# Nanobody replacements against biotin carboxyl carrier protein

A loop proline, touched by three side chains of the starting nanobody, was the landmark of this site on the bacterial biotin carboxyl carrier protein of acetyl-CoA carboxylase. Every verdict on binding came from a predicted score for the interface, and the structures too were computed, not measured.

Target sequence: MDIQKIEQILNLIEKTNFIEVEIEEAGLRIKARRANSLAAPRSEIKPESGVKAAAKDIISETDNCFITRSPLVGTFYRAPSPNAPPFVEVGDVVKKGQVLCIIEAMKLMNEVEAEVDGKIVSIFVENAQPVEYGEPLFLIQKS

Starting nanobody: QVQLVESGGGLVQPGRSLRLSCAASGYAVSEWPNAWYRQAPGKQRELVASIFVDGSTDYADSVKGRFTISRDNGKNTVYLQMNSLKPEDTAVYYCNVEFTDYWGQGTQVTVSS

Here is the predicted structure of the unmutated complex.
Amino acid sequence: MDIQKIEQILNLIEKTNFIEVEIEEAGLRIKARRANSLAAPRSEIKPESGVKAAAKDIISETDNCFITRSPLVGTFYRAPSPNAPPFVEVGDVVKKGQVLCIIEAMKLMNEVEAEVDGKIVSIFVENAQPVEYGEPLFLIQKS
Amino acid sequence: QVQLVESGGGLVQPGRSLRLSCAASGYAVSEWPNAWYRQAPGKQRELVASIFVDGSTDYADSVKGRFTISRDNGKNTVYLQMNSLKPEDTAVYYCNVEFTDYWGQGTQVTVSS
């Protein structure tokens, strides 16, 4: 269970003079065990729920849609800094190469760019939300 | 507007402790990585500790085991607990919204006999 693994990692950090996370349980990184995550509550539940809802919308509207997926396990940000405008909003027209979001992983900020020209139909994740490798982030209707 | 205000610095003897506070406004400390940096006279500013949205932390080797970064989301404040202080910890300590140019004005920490 990912939550139990996270607790074990926190206990190891306490034992080995690593700096402790100030809040256990709620603030833990999922990245460490994504490949070994067997039904990680946040990753599994979130993609499953979001994907099912998004799939119904996709069927009704767009055979010509592209899903932008996270290239990394990390934390999703919609803006380059706090209180900055988001890179994109639902309804925005984007160009291939345009920055859509940042995934913070391994203490680095990684820009994720649009792979196609199109219009943002949905944003599946909230700002500051943890994401898994391959997790859907955006639905883009190809132009 | 993002603002960061540091406090808690001072003059202390080696081996003693200090706790620095960084009161943040204009954003939630729970929603963005935050960091403490320090700059000794004549040296470049260096990373001391970071706390990330998921609560994970990272530390410079020189402070591991002695310093602890934490946050209180209800007070929107980031802390640096500095234990077992050494003269080489003498510096101005800055709070930073990590990966951005938002900095506090700094608080002086001096460790001297």

Numbering runs sequentially along each chain, without an antibody scheme. The proline, target P82, lay against binder Y27, W32 and V97. Each round made replacements in the incumbent, the best binder so far.

## Round 1: T57→I and F99→V

With T57→I in CDR2 and F99→V in CDR3, computed binding went down. T57 had only grazed target K107, whereas F99 had rested against target E104, K107, L108 and M109. The variant could not be placed reliably. Losing the ring was a plausible cause, but the two replacements were not separated.

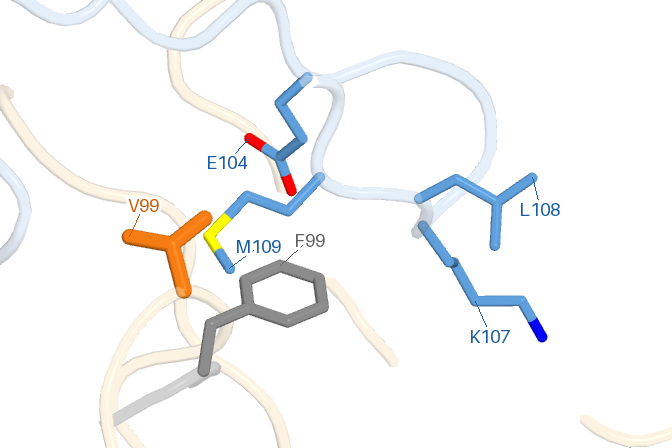
F99→V beside target E104, K107, L108 and M109, with the old side chain gray, the new one orange and target residues blue. Only one of the repeated predictions is pictured each time, with dashes for its possible hydrogen bonds; the text counts only contacts that most of the models share.

## Round 2: E31→L and D54→F

Together, E31→L in CDR1 and D54→F in CDR2 were predicted to weaken binding. E31 had touched target A128, while D54 had no steady partner. Exchanging two acids for hydrophobic groups gave no dependable pose, leaving the cause unclear.

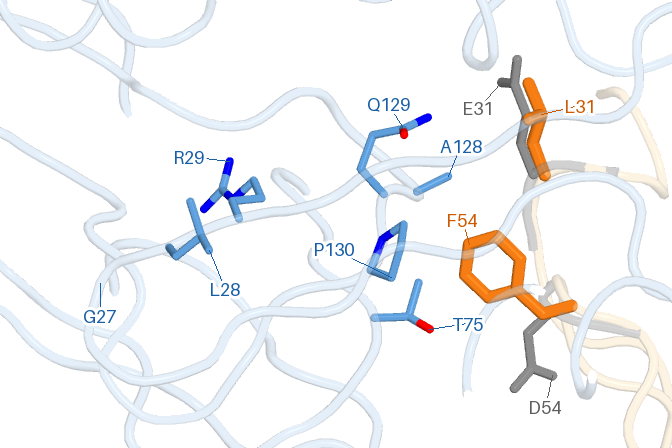
E31→L and D54→F near target R29, T75 and A128.

## Round 3: G26→N and T100→K

The pair G26→N in CDR1 and T100→K in CDR3 was inferior by the score. G26 had made a backbone hydrogen bond to target N83, and T100 had met target S81. No trustworthy complex emerged. Reduced backbone freedom or a long, charged side chain may have suited this target loop poorly.

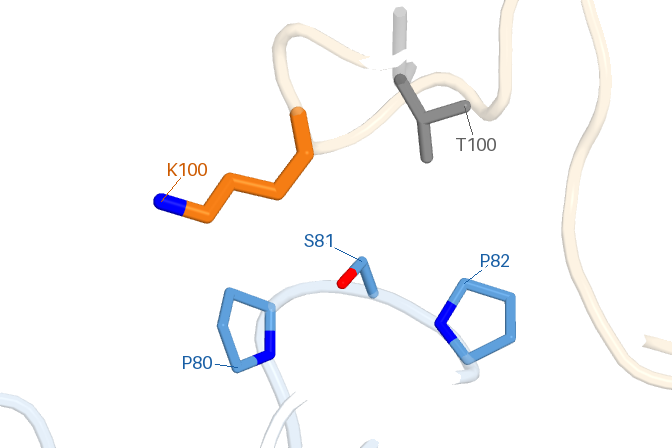
T100→K beside target P80, S81 and P82.

## Round 4: F99→L

F99→L alone was predicted to diminish binding. Leucine kept the hydrophobic character but lacked the broad ring that had spanned target E104 and K107 through M109. Its own contacts were uncertain, though the result suggested that this incumbent relied on the ring.

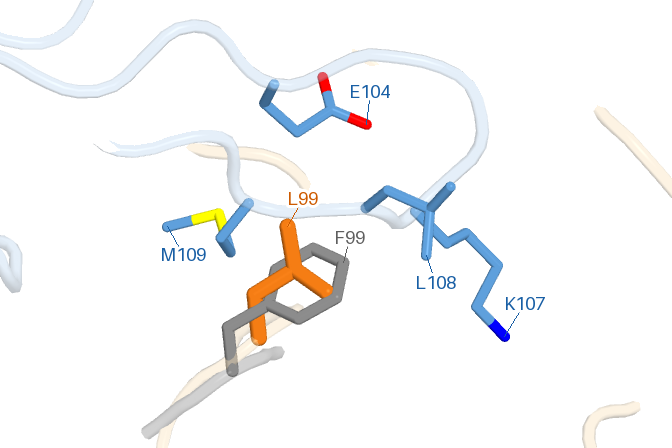
F99→L with target E104, K107, L108 and M109.

## Round 5: D54→Q and T100→M

Computed binding went down after D54→Q and T100→M. Of the old residues, only T100 had a steady contact, with target S81. The longer methionine may have fitted badly there, but without a reliable pose or separate tests, neither replacement could be blamed.

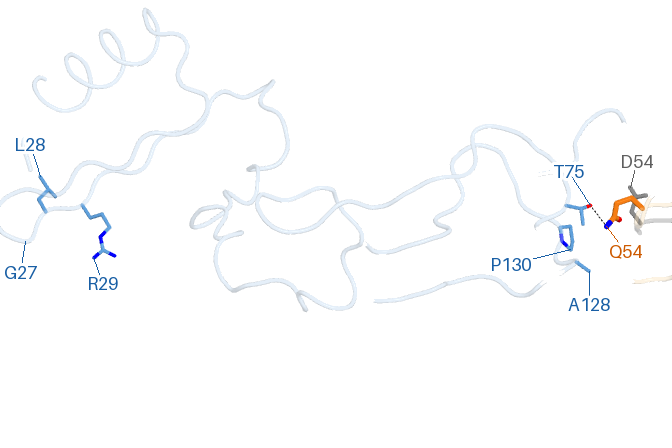
D54→Q near target R29, T75 and A128.

## Round 6: F52→R

F52→R in CDR2 was predicted to weaken binding. The ring had lain against target E104 and K107. Arginine could in principle pair with the glutamate, yet no convincing arrangement appeared. Repulsion from the lysine or loss of aromatic packing may have outweighed any attraction.

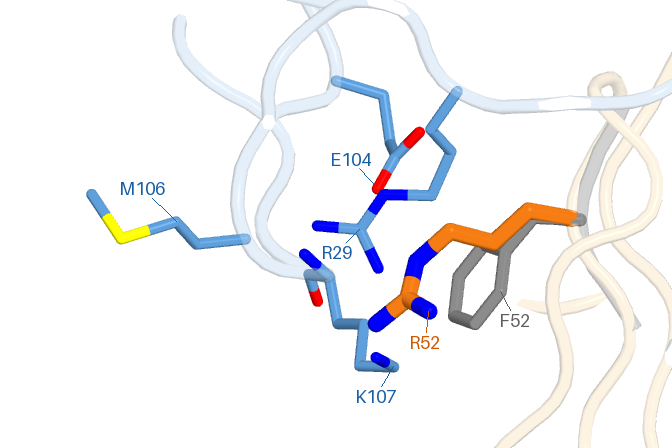
F52→R laid onto the earlier pose, near target E104 and K107.

## Round 7: V53→A and D54→S

The CDR2 replacements V53→A and D54→S were predicted to boost binding, and both entered the incumbent. V53 had pressed on target T75, whereas A53 only brushed target T75 and Y77. S54, like the aspartate, had no steady partner.

The pose shifted: binder E31 gained a backbone hydrogen bond to target Y77, and binder F99 left target K107. A less bulky CDR2 may have let CDR1 settle, though neither replacement could be credited alone.

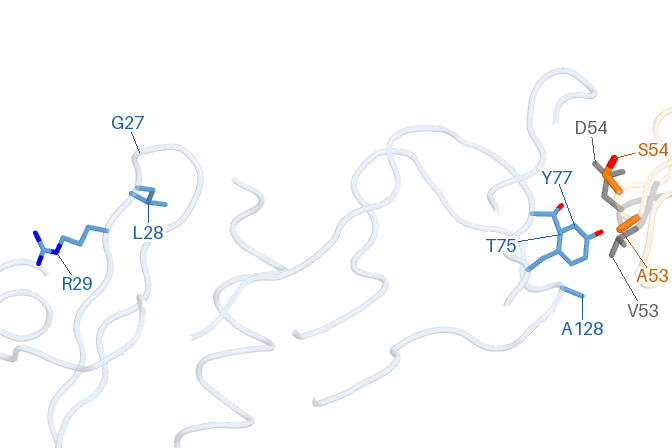
V53→A and D54→S near target T75, Y77 and A128.

## Round 8: A28→D and F99→L

Combining A28→D in CDR1 with F99→L sent computed binding sharply down. A28 had made no lasting contact, and F99 in this incumbent leaned on target M109. The variant had no credible placement, and the effects of added charge and a lost ring remained entangled.

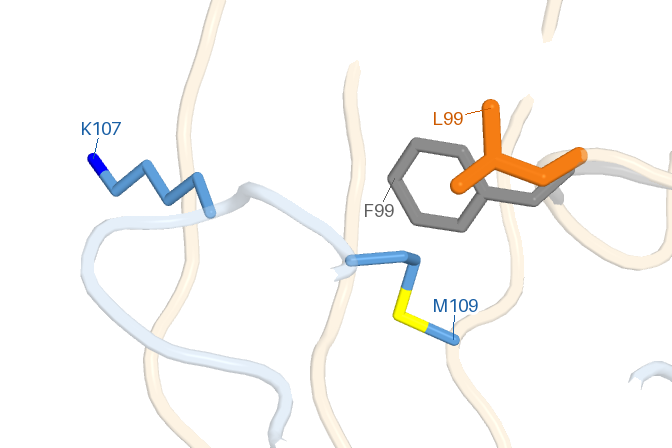
F99→L laid onto the earlier pose, beside target K107 and M109.

## Round 9: F99→L

F99→L by itself was far inferior by the score, so this replacement sufficed for a large loss without the aspartate. Again the pose was unresolved. In this background, leucine apparently could not stand in for the ring against target M109.

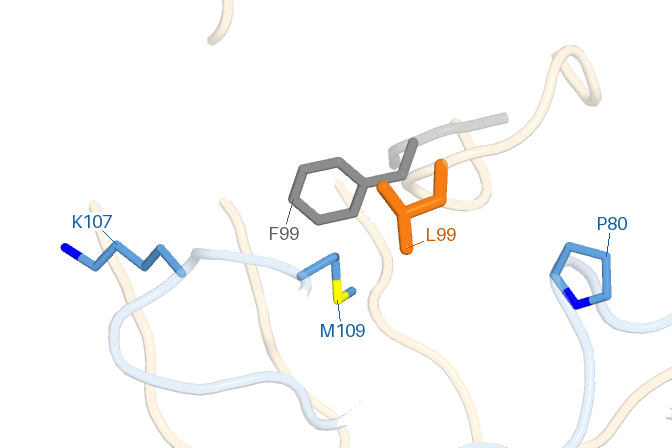
F99→L with target P80, K107 and M109.

## Round 10: F99→L and Y102→S

When F99→L came with Y102→S, also in CDR3, computed binding went up, and both were carried forward. The pose shifted, and L99 lay against target N36, S37 and L38 instead of M109. Y102 had skimmed target S81, while S102 had no steady contact.

Binder V2 gained contact with target P82, and binder A35 with target N36. Binder W32 traded target M109 for A79, and binder T100 left target S81. Only Y102→S distinguished this round from round 9, suggesting that removing the tyrosine opened an arrangement that suited leucine.

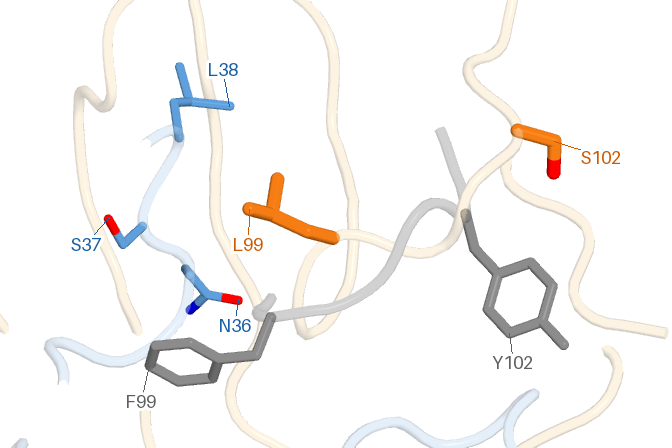
F99→L and Y102→S with target N36, S37 and L38, the old binder laid onto the new pose.

## Round 11: E98→L

E98→L in CDR3 was predicted to weaken binding greatly. The glutamate had formed a salt bridge with target R33, hydrogen bonds with target N36, and contacts with target A35, S81 and M109. Leucine kept only target A35.

As the pose moved, binder A35 and Y37 also lost target N36, and binder W32 lost target P80. New contacts with target N127 and M109 did not compensate. The carboxylate probably anchored a polar network that leucine could not support.

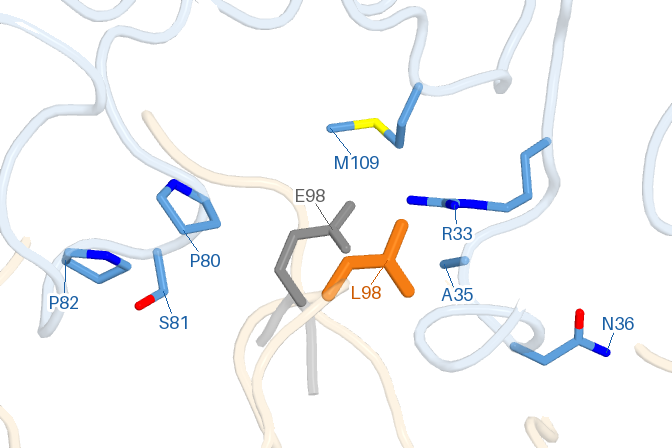
E98→L among target R33, A35, N36 and M109.

## Round 12: Y27→W and L99→P

Y27→W in CDR1, together with L99→P, was far inferior by the score. Y27 had covered target P82, and L99 had met target N36 through L38. New contacts could not be assigned. Either a bulkier ring or proline's constraint on the CDR3 backbone might have been responsible.

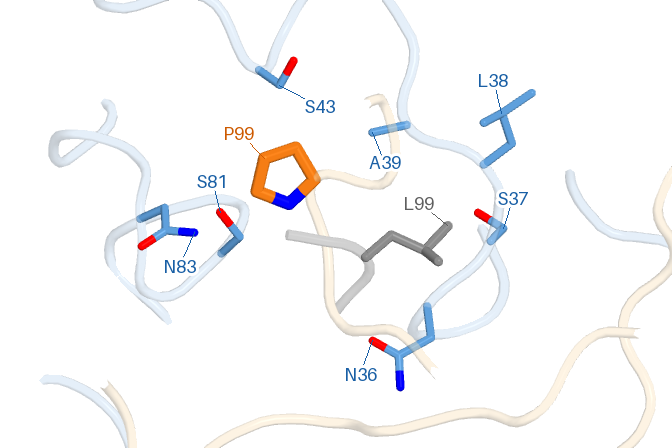
L99→P near target N36, S37 and L38.

## Round 13: W32→H and D101→H

Computed binding went steeply down with W32→H in CDR1 and D101→H in CDR3. W32 had spread across target Y77 and A79 through P82, while D101 had scarcely reached target N83. No reliable pose remained. Shrinking the indole seemed the likelier cause, although this pair did not isolate it.

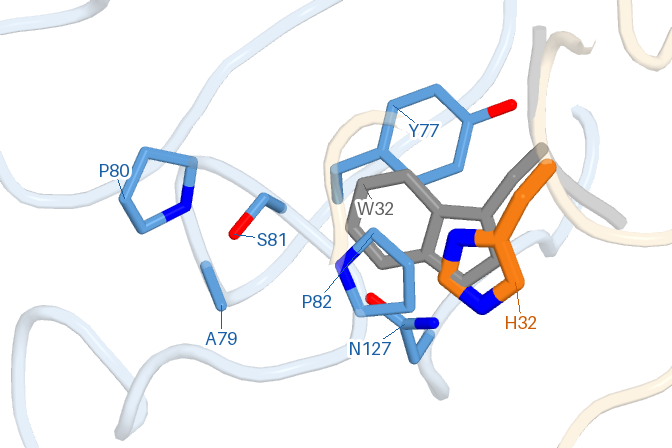
W32→H laid onto the earlier pose, beside target Y77 and A79 through P82.

## Round 14: Y27→K and S50→G

Y27→K, with S50→G in CDR2, was predicted to diminish binding substantially. One removed the ring from target P82, and the other removed the hydroxyl of a serine hydrogen-bonded to target N36. Either loss could have mattered, and the variant's placement was uncertain.

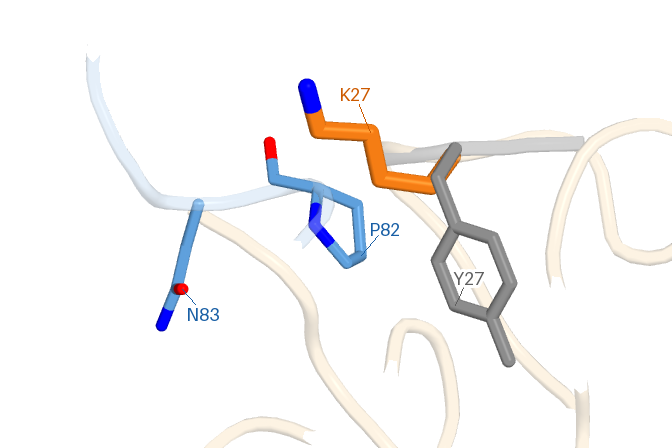
Y27→K laid onto the earlier pose, beside target P82 and N83.

## Round 15: W32→Y

The single replacement W32→Y drove computed binding far down and left no dependable pose. An aromatic ring alone was evidently insufficient. Tryptophan's larger, fused rings probably matched the surface from target Y77 to P82 better than tyrosine or histidine could.

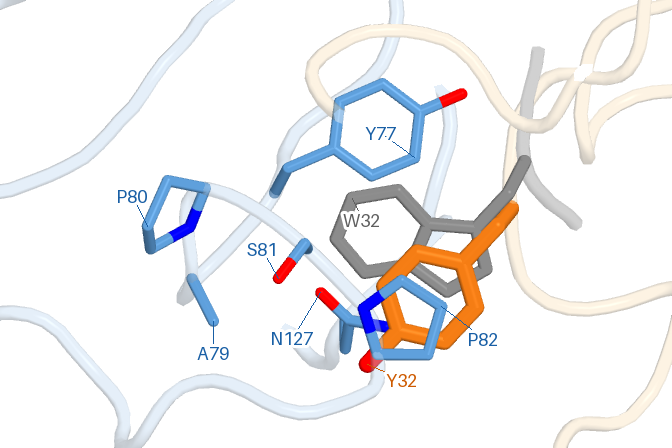
W32→Y with target Y77, A79, P80, S81 and P82.

## Round 16: L99→T

L99→T was predicted to strengthen binding and joined the incumbent. Where leucine had touched target N36, S37 and L38, threonine rested against target R42. Binder E98 gave up its backbone hydrogen bond to target N36. A small polar residue may have been a better neighbor for the arginine, though the contacts did not fully explain the gain.

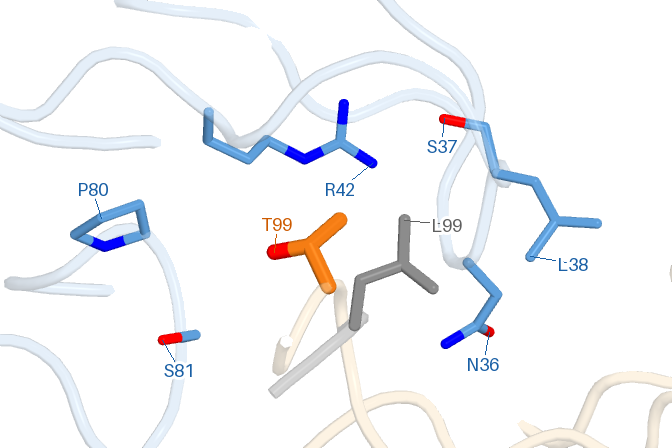
L99→T near target N36, S37, L38 and R42.

## Round 17: E31→G

E31→G proved far inferior by the score. Glutamate had touched target A128 and made a backbone hydrogen bond to target Y77, whereas glycine bonded to target N127 instead. Binder W32 exchanged target P80 for N127, and binder P33 lost its backbone bond to target N36. Glycine's flexibility may have let CDR1 slip.

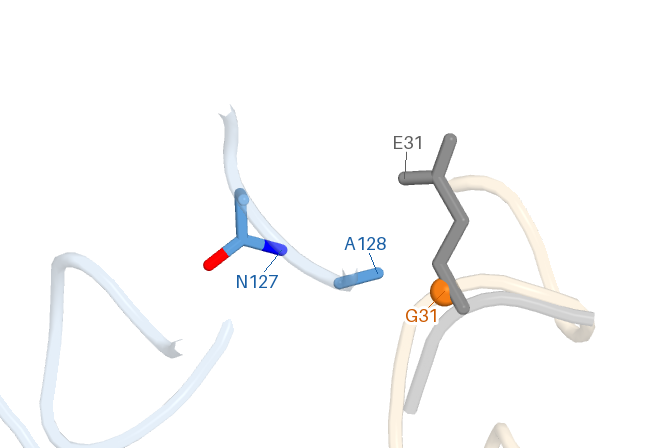
E31→G beside target N127 and A128.

## Round 18: T57→V and D58→L

In CDR2, T57→V and D58→L were predicted to weaken binding severely. T57 had only brushed target K107, but D58 had lain against it and formed a salt bridge. The variant found no convincing pose. Losing the charge pair was the likeliest explanation, though it was not tested alone.

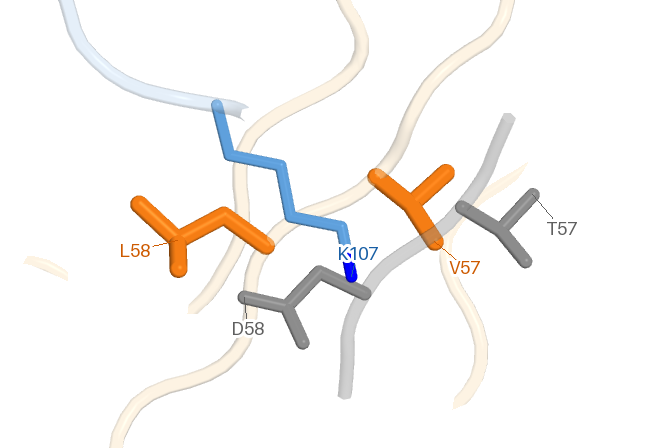
T57→V and D58→L beside target K107.

## The final design and what the target favored

The round 16 design was the best overall, far superior to the start by the score, with a confidently predicted interface. It carried V53→A, D54→S, F99→T (by way of leucine) and Y102→S.

Final nanobody: QVQLVESGGGLVQPGRSLRLSCAASGYAVSEWPNAWYRQAPGKQRELVASIFASGSTDYADSVKGRFTISRDNGKNTVYLQMNSLKPEDTAVYYCNVETTDSWGQGTQVTVSS

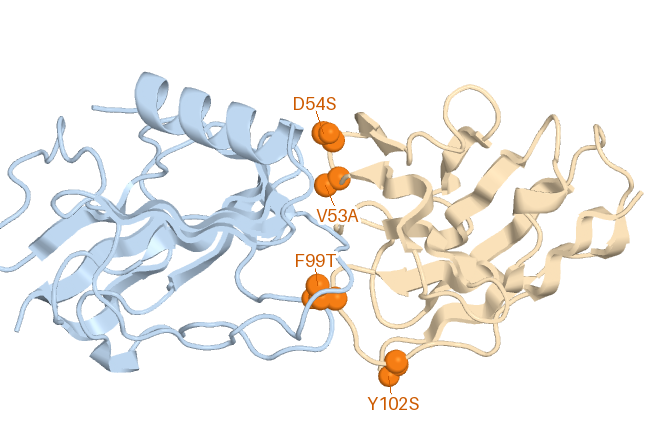
The whole final complex, with the target pale blue, the binder pale orange and side chains that differ from the start as orange spheres.

The predictions favored aromatic and nonpolar cover around target P82: tryptophan at binder position 32, supported by binder Y27, V2 and V97. Nearby, binder E31 held CDR1 against target Y77 and A128. At target K107, they favored a ring and an acid, binder F52 and D58.

Around target N36, the preferred design offered hydrogen bonds from binder P33, Y37, S50 and E98, with that glutamate also forming a salt bridge to target R42. Binder framework residues Y37, R45 and W103 covered target L38.

Small side chains were favored at binder positions 53 and 54 as a pair, and at 102 alongside L99. Position 99 depended on context: phenylalanine was preferred while Y102 remained, and threonine did best once serine had replaced it. The predictions argued against shrinking binder W32, putting glycine at 31 or arginine at 52, and exchanging the acid at 98, and probably at 58, for a hydrophobic side chain.